Designing a minibinder against a Sphingomonas STAS domain protein

The target was a STAS domain-containing protein from Sphingomonas, and the sequence used may represent just one domain of it. The site consisted of a strand rich in acidic residues, a neighbouring helix with exposed hydrophobic side chains, and the loops around them.

Target sequence: MALPFAPANPEHTIEEDRPTGVILITVKGFFDLATLRIHFAQCAAIVGCWRAADRPIRVLIDAVDLKPHSPEGQACVQEATSRIYRSGDKVAIVVCSSLVKMQMRRALRQPDILNLFISKSAALVWLDAFNHPAVVYPSAIQPQP

Starting binder, 63 residues: MVTIDDAELGVQLEAGVRDGRIRYTFRPDGVNDDISDEDIEKIQELLKKKREEFRKKAEEEFR

Predicted structure:
Amino acid sequence: MALPFAPANPEHTIEEDRPTGVILITVKGFFDLATLRIHFAQCAAIVGCWRAADRPIRVLIDAVDLKPHSPEGQACVQEATSRIYRSGDKVAIVVCSSLVKMQMRRALRQPDILNLFISKSAALVWLDAFNHPAVVYPSAIQPQP
Amino acid sequence: MVTIDDAELGVQLEAGVRDGRIRYTFRPDGVNDDISDEDIEKIQELLKKKREEFRKKAEEEFR
Repeated sequence: MALPFAPANPEHTIEEDRPTGVILITVKGFFDLATLRIHFAQCAAIVGCWRAADRPIRVLIDAVDLKPHSPEGQACVQEATSRIYRSGDKVAIVVCSSLVKMQMRRALRQPDILNLFISKSAALVWLDAFNHPAVVYPSAIQPQP
Repeated sequence: MVTIDDAELGVQLEAGVRDGRIRYTFRPDGVNDDISDEDIEKIQELLKKKREEFRKKAEEEFR
């Protein structure tokens, strides 16, 4: 019976993609409570800056490589997401499997704001449904009105 | 592109601007178990100040 090795080093990346109007977040590894608090402090700061500029909040979180949280970490996530996001925001979270998706759906609140996906492309389609900066899809196949 | 390291709190924060995108990569360096509320506020303040500099640069690059 093999014991698990040390978890991957935690890392998170936040990218403000101003041309598309999306904040891209990538999270990897195991986040202890201190790392989670730092992560959400940075998220709150970035989201706050977007709000101050009257930009709608659209977030894509790639959590495919994220390890499960401790119970204290899970409570931190619920508290922080409730504090950071509000009505009108859309946050798409991409997870590694349907099992993780179901487990996180039960743990997360605010389903009109926070939604879970196993496909990054499905997440992007969902985000685009509420803010469609990609209205430049080819219309050449459409007859003129 | 501007990269910022902040090792004061036992963490690395890298930030840069490219094609109108502002990217921050954060890696905890070592095991920093107890970050105080004061340390969290310092990180937020530093991020906001540096973000304002990067926002100006991103606007100049983005048209």

All structures and binding outcomes described here were computed, and none was measured. In the starting model, the binder's third strand paired with the target strand through backbone hydrogen bonds, while its helix lay against the target helix. A script chose the replacements, making each variant from the current lead (the best design so far), with which it was then compared. Residues belong to the binder unless marked as the target's.

The first variant was T25Y, at a third-strand threonine that touched target E11 and hydrogen-bonded to target T13. When it was introduced into the starting design, predicted binding declined. The variant could not be placed reliably on the target. A tyrosine was perhaps too long to reproduce the close-range hydrogen bond of threonine.

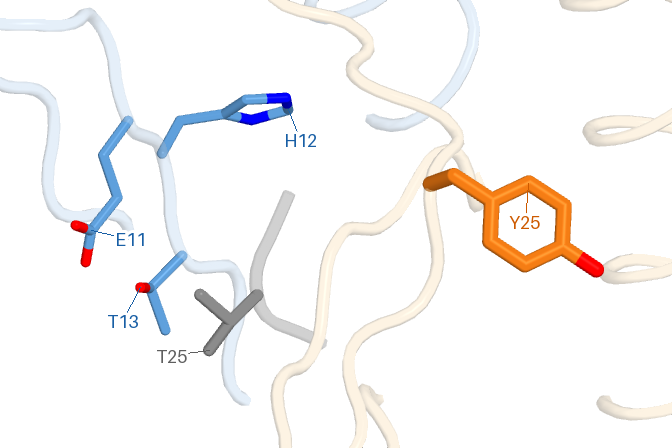
T25Y overlaid on the earlier design's pose near target E11, H12 and T13, with the old side chain gray, the new one orange and target residues blue. Each close-up shows one of several predicted models, with close polar atoms joined by dashes; the discussion ignores those that don't recur across predictions.

F26V shortened the next residue, which shared a backbone hydrogen bond with target H12 and lay against target H12, I38 and Q42. Its effect on predicted binding was negative. No dependable model of the complex emerged, but in this design the ring may have been needed to reach across to the target helix.

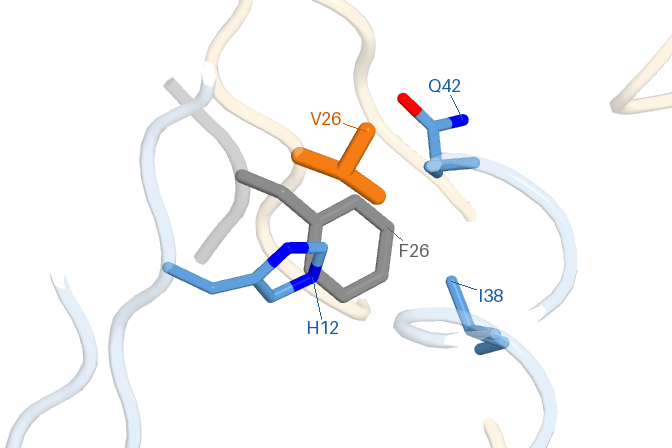
F26V beside target H12, I38 and Q42.

L47R changed a helix leucine that rested on target Q42 and I46. For predicted binding, the replacement was harmful. The binding geometry was uncertain, though a charged side chain would plausibly be costly to bury beside a hydrophobic isoleucine.

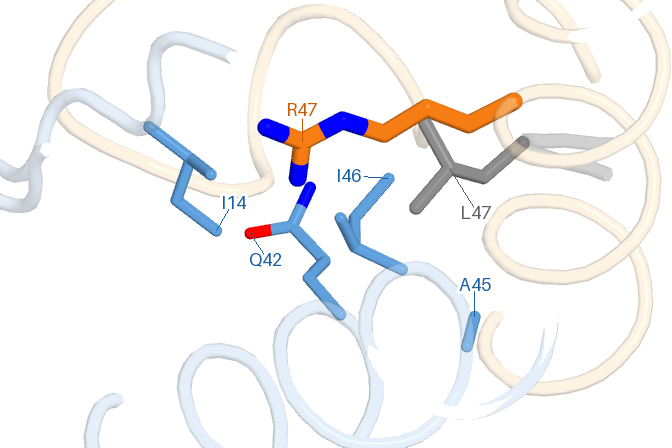
L47R overlaid on the earlier design's pose, with target I14, Q42, A45 and I46.

S36I replaced a loop serine that only grazed target R37. With it in the current lead, predicted binding held steady, and it was not kept. That fitted a peripheral position, although the variant's placement was too uncertain to interpret.

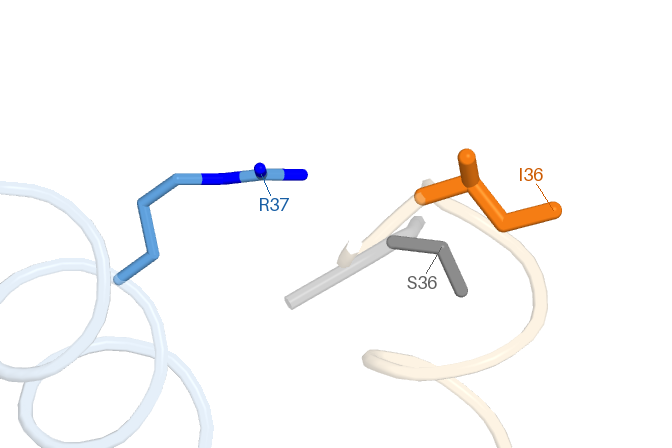
S36I next to target R37.

R23Y exchanged a third-strand arginine that lay across target T13 and E15. The computed effect on binding was neutral, so the starting design remained the current lead. The tyrosine merely brushed target I14 and E15, while R21 lost its packing against target E15, as did I22 against target E16. The contacts did not explain why these losses were tolerated.

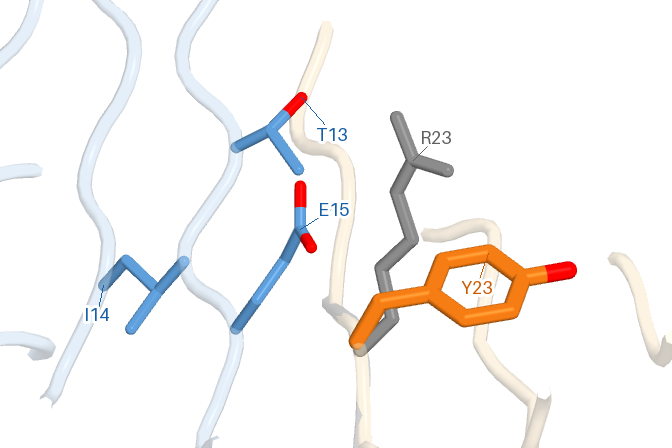
R23Y with target T13, I14 and E15.

In D5Y+D29P+R51T+E61A, only the helix residue R51 had been in steady contact, forming a salt bridge with target E16 and touching target C49. The combination was beneficial for predicted binding and became the current lead. T51 hydrogen-bonded to target Q42 and met target I46, while the other new residues made no steady contact. Binder R55 took over the bridge to target E16, despite coming near the like-charged target R55, and R27, I35 and I40 each lost some packing. The shorter threonine may have made room for this exchange, but no single replacement could be credited.

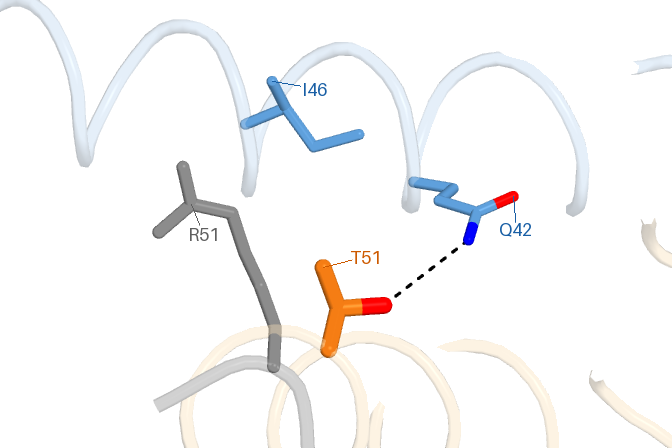
R51T near target Q42 and I46, with the old binder overlaid on the new pose.

I22W+F26S+K48L+R55I altered both strand and helix. I22 and F26 had paired with target E16 and H12, F26 also reaching target I38; K48 had skimmed target A45, and R55 had bridged to target E16 and touched target C49. When the set entered the current lead, predicted binding declined sharply. No trustworthy arrangement of the complex was found. Crowding at the paired strand and loss of the salt bridge were possible causes that could not be separated.

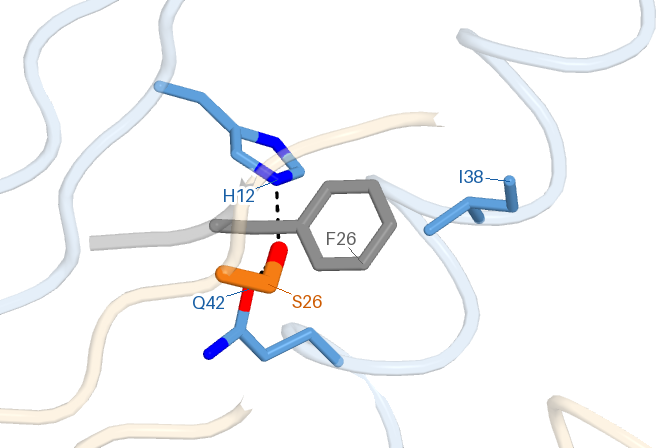
F26S beside target H12, I38 and Q42.

E59K reversed the charge of a helix glutamate that formed a salt bridge with target R18. The effect on modelled binding was negative. The model left the binder's position unresolved, but turning an attraction to arginine into a repulsion was a likely reason.

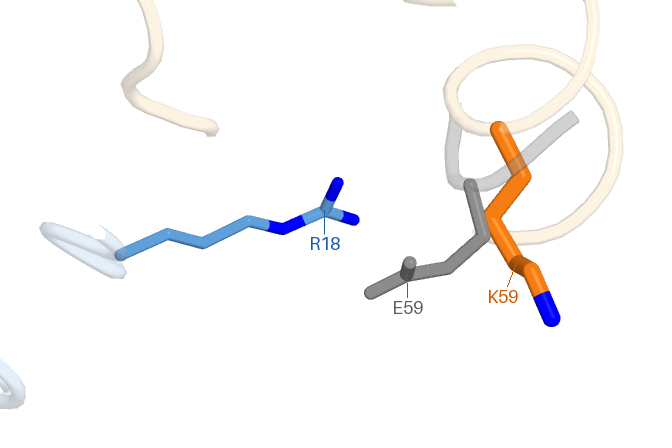
E59K next to target R18.

D6M changed a first-strand aspartate with no steady target contact. For predicted binding it was inconsequential, and it was not carried forward. The methionine also stayed clear of the target, and T51 lost its contact with target I46 at no apparent cost.

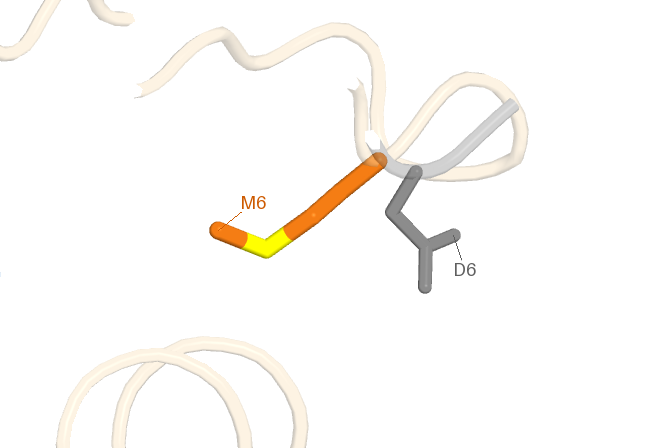
D6M, with no target residue close enough to draw.

G20A+R21K+I43V+F62I replaced residues that were all at the interface. G20 had a backbone hydrogen bond to target R18, R21 a salt bridge to target D17, and I43 and F62 rested on target I38 and R18, respectively. When these replacements were introduced, predicted binding held steady, leaving the current lead unchanged. A20 traded the hydrogen bond for contact with target P19, and I62 scarcely reached target R18. However, K21 kept the bridge, V43 still met target I38, and V31 and L47 gained contacts with target P10 and I38. Gains and losses may have cancelled.

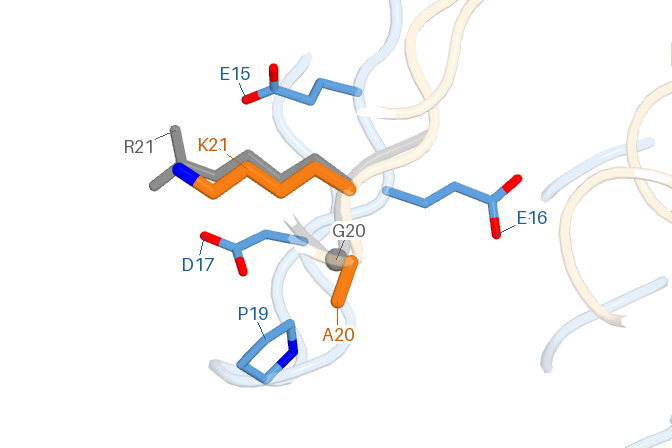
R21K+G20A with target E15, E16, D17 and P19.

F26V was then made in the current lead, where F26 paired with target H12 and lay against target H12 and I38. Its effect on predicted binding was positive, and it was kept. Valine retained the backbone hydrogen bond and packing with target H12 but gave up target I38, while R21 gained a salt bridge to target E15. Valine favors strand conformations, which may have paid off once the earlier replacements had adjusted the interface and the ring no longer reached target Q42. The same replacement had hurt the starting design, so its value depended on the surrounding sequence.

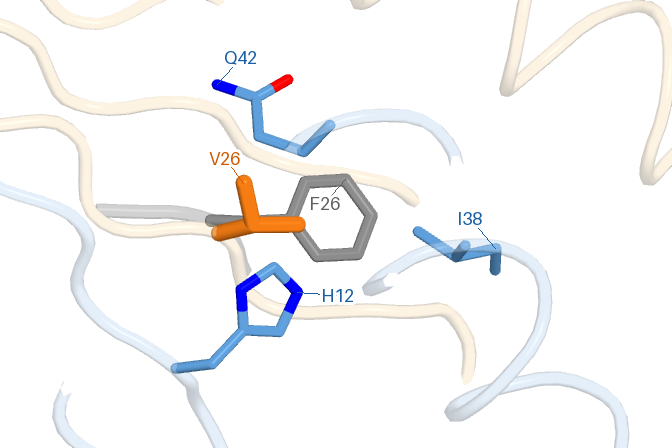
F26V with target H12, I38 and Q42.

R23L removed an arginine that touched target T13 and by now formed a salt bridge with target E15. This was harmful to predicted binding. Leucine still touched target E15 but could not pair with its charge, and added packing by R21 and T25 apparently did not compensate. The starting design had lacked this bridge, which might explain why tyrosine was tolerated there.

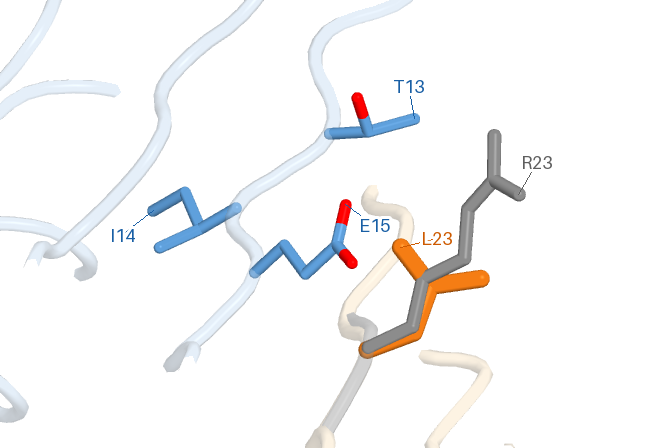
R23L beside target T13, I14 and E15.

Q44I replaced a helix glutamine that hydrogen-bonded to the backbone of target R37 and touched target A41. When it was introduced, predicted binding improved, and the variant became the current lead. Isoleucine sat against both target I38 and A41, and E41 gained a salt bridge to target R37, although T51 lost contact with target I46. Covering this hydrophobic patch was probably worth more than the hydrogen bond.

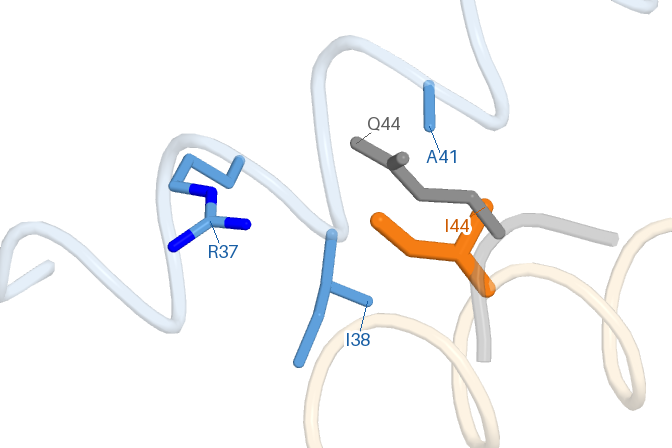
Q44I with target R37, I38 and A41.

I22L+P28M changed the isoleucine paired with target E16 and a loop proline that touched target P10 and T35. The effect on computed binding was positive, and both were carried forward. L22 kept the contacts of isoleucine. M28 made backbone hydrogen bonds to target N9 and P10 and nestled among target P10, E11, H12, F31, T35 and I38, while Q12 and R27 gained contact with target F5. Methionine offers a backbone NH that proline lacks and a long, flexible side chain, so it plausibly extended the pairing and filled a pocket, though neither replacement was tested alone.

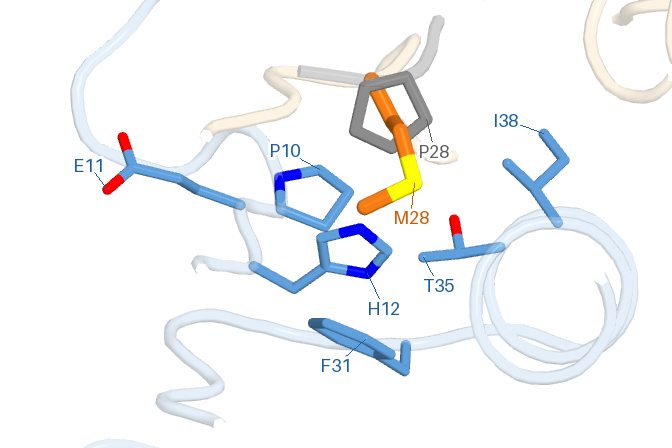
P28M among target P10, E11, H12, F31, T35 and I38.

I43V, this time alone, trimmed a helix isoleucine resting on target I38. For predicted binding, it was harmful. Valine still reached target I38, but Q12 and R27 lost target F5, and M28 lost target E11. The smaller side chain may have shifted the binder, a cost that was either absent or masked in the earlier combination.

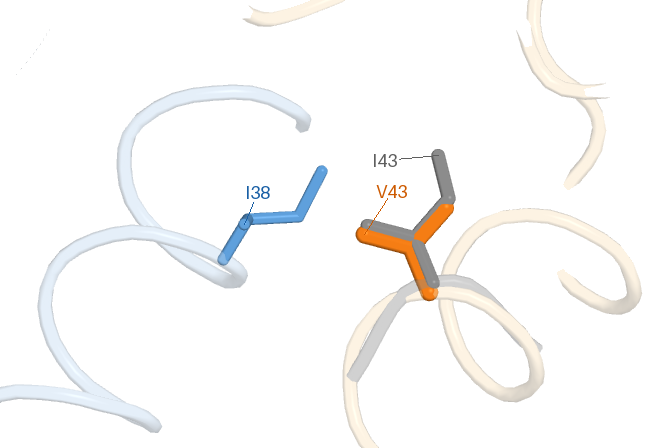
I43V next to target I38.

In V11Y+L22V+R23Y+G30I, V11 had lightly touched target F5, and G30 target N9 and P10. L22 had paired with target E16, and R23 had touched target T13 and bridged to target E15. With this set in the current lead, predicted binding declined steeply. Y11 met target I38 and I30 met target N9, but V22 kept only its backbone pairing and Y23 formed no salt bridge. M28 also lost target E11 and H12, and F62 lost target R18. The pairing region seemed to have loosened at both ends, with no one replacement clearly responsible.

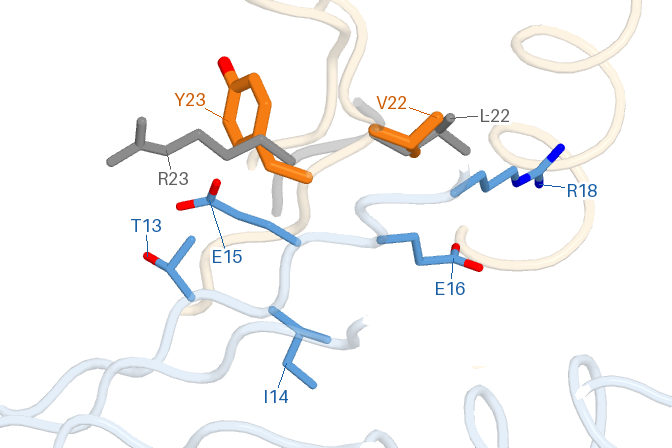
L22V+R23Y with target T13, I14, E15, E16 and R18.

Q12E+R18K+R27H+F62H came next. Q12 and R27 had touched target F5, R27 also bridging to target E11, and F62 had leaned on target R18; the binder's own R18 had no steady contact. The effect on predicted binding was negative. H27 made only a hydrogen bond to target E11, the other new residues had no steady contacts, and T25 and M28 lost some packing. Losing the salt bridge and the contacts at either end of the site probably contributed together.

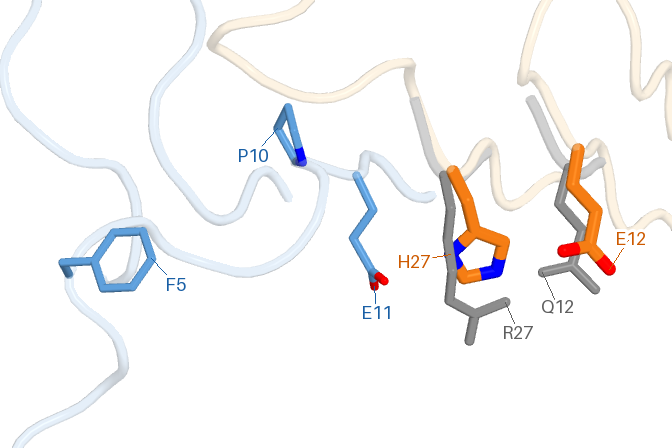
R27H+Q12E near target F5, P10 and E11.

E41Q neutralized a helix glutamate that formed a salt bridge with target R37. It was inconsequential for modelled binding and was not kept. Glutamine made only glancing contact with target R37, suggesting that this bridge was dispensable, perhaps because D37 could pair with the same arginine.

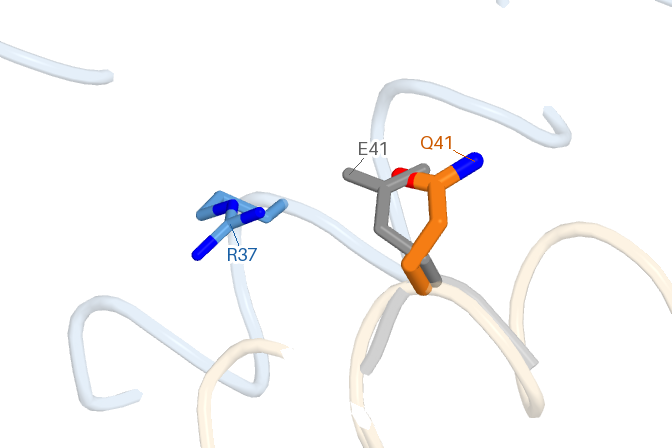
E41Q beside target R37.

D34S+K56R changed a loop residue and a helix residue, neither in steady contact with the target. When the pair was introduced, predicted binding declined. Neither new residue engaged the target, yet Q12 and R27 lost target F5, and R23 lost its bridge to target E15. The effect was presumably indirect, and the contacts did not reveal how it arose.

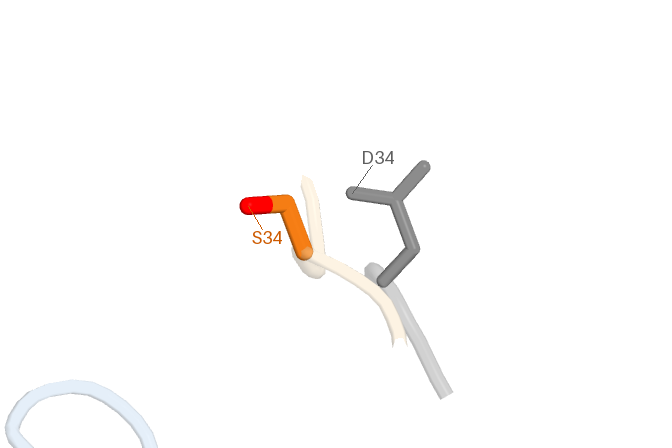
D34S, with no target residue near enough to show.

The best design overall was the one produced by I22L+P28M, carrying D5Y+I22L+F26V+P28M+D29P+Q44I+R51T+E61A in all. It was predicted to bind far better than the starting design, and its interface was modelled with confidence.

Final sequence: MVTIYDAELGVQLEAGVRDGRLRYTVRMPGVNDDISDEDIEKIIELLKKKTEEFRKKAEEAFR

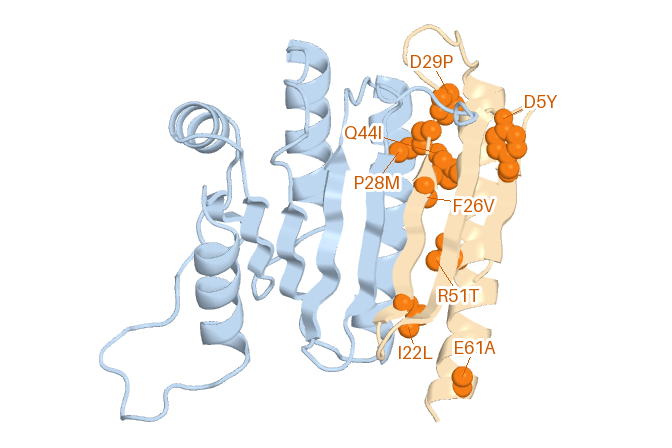
The whole final complex, with the target pale blue, the binder pale orange and side chains that differ from the start as orange spheres.

Taken together, the predictions favored a binder strand whose positions 22, 24 and 26 paired with the backbone of target E16, I14 and H12. Leucine or isoleucine served at 22, and Y24, which was never varied, also reached target I46. Valine was preferred at 26 only after other replacements were in place. Along the same strand, the best model had arginines at 21, 23 and 27 facing target D17, E15 and E11, and a small hydrogen-bonding threonine at 25 facing target T13.

Toward the target helix, the favored designs gathered hydrophobic side chains around target I38: methionine at 28 and isoleucines at 43 and 44. Polar partners surrounded them, with D37 at target R37, T51 at target Q42, R55 at target E16 and E59 at target R18. Y5, Q12 and R27 covered target F5 at one end of the site, and F62 covered target R18 at the other. The predictions argued against a bulky ring at 25, a positive charge at 47 or 59, trimming 43 on its own, and removing the arginine at 23 once it had formed its salt bridge. Combinations that removed the salt bridges at 27 or 55 were also disfavored.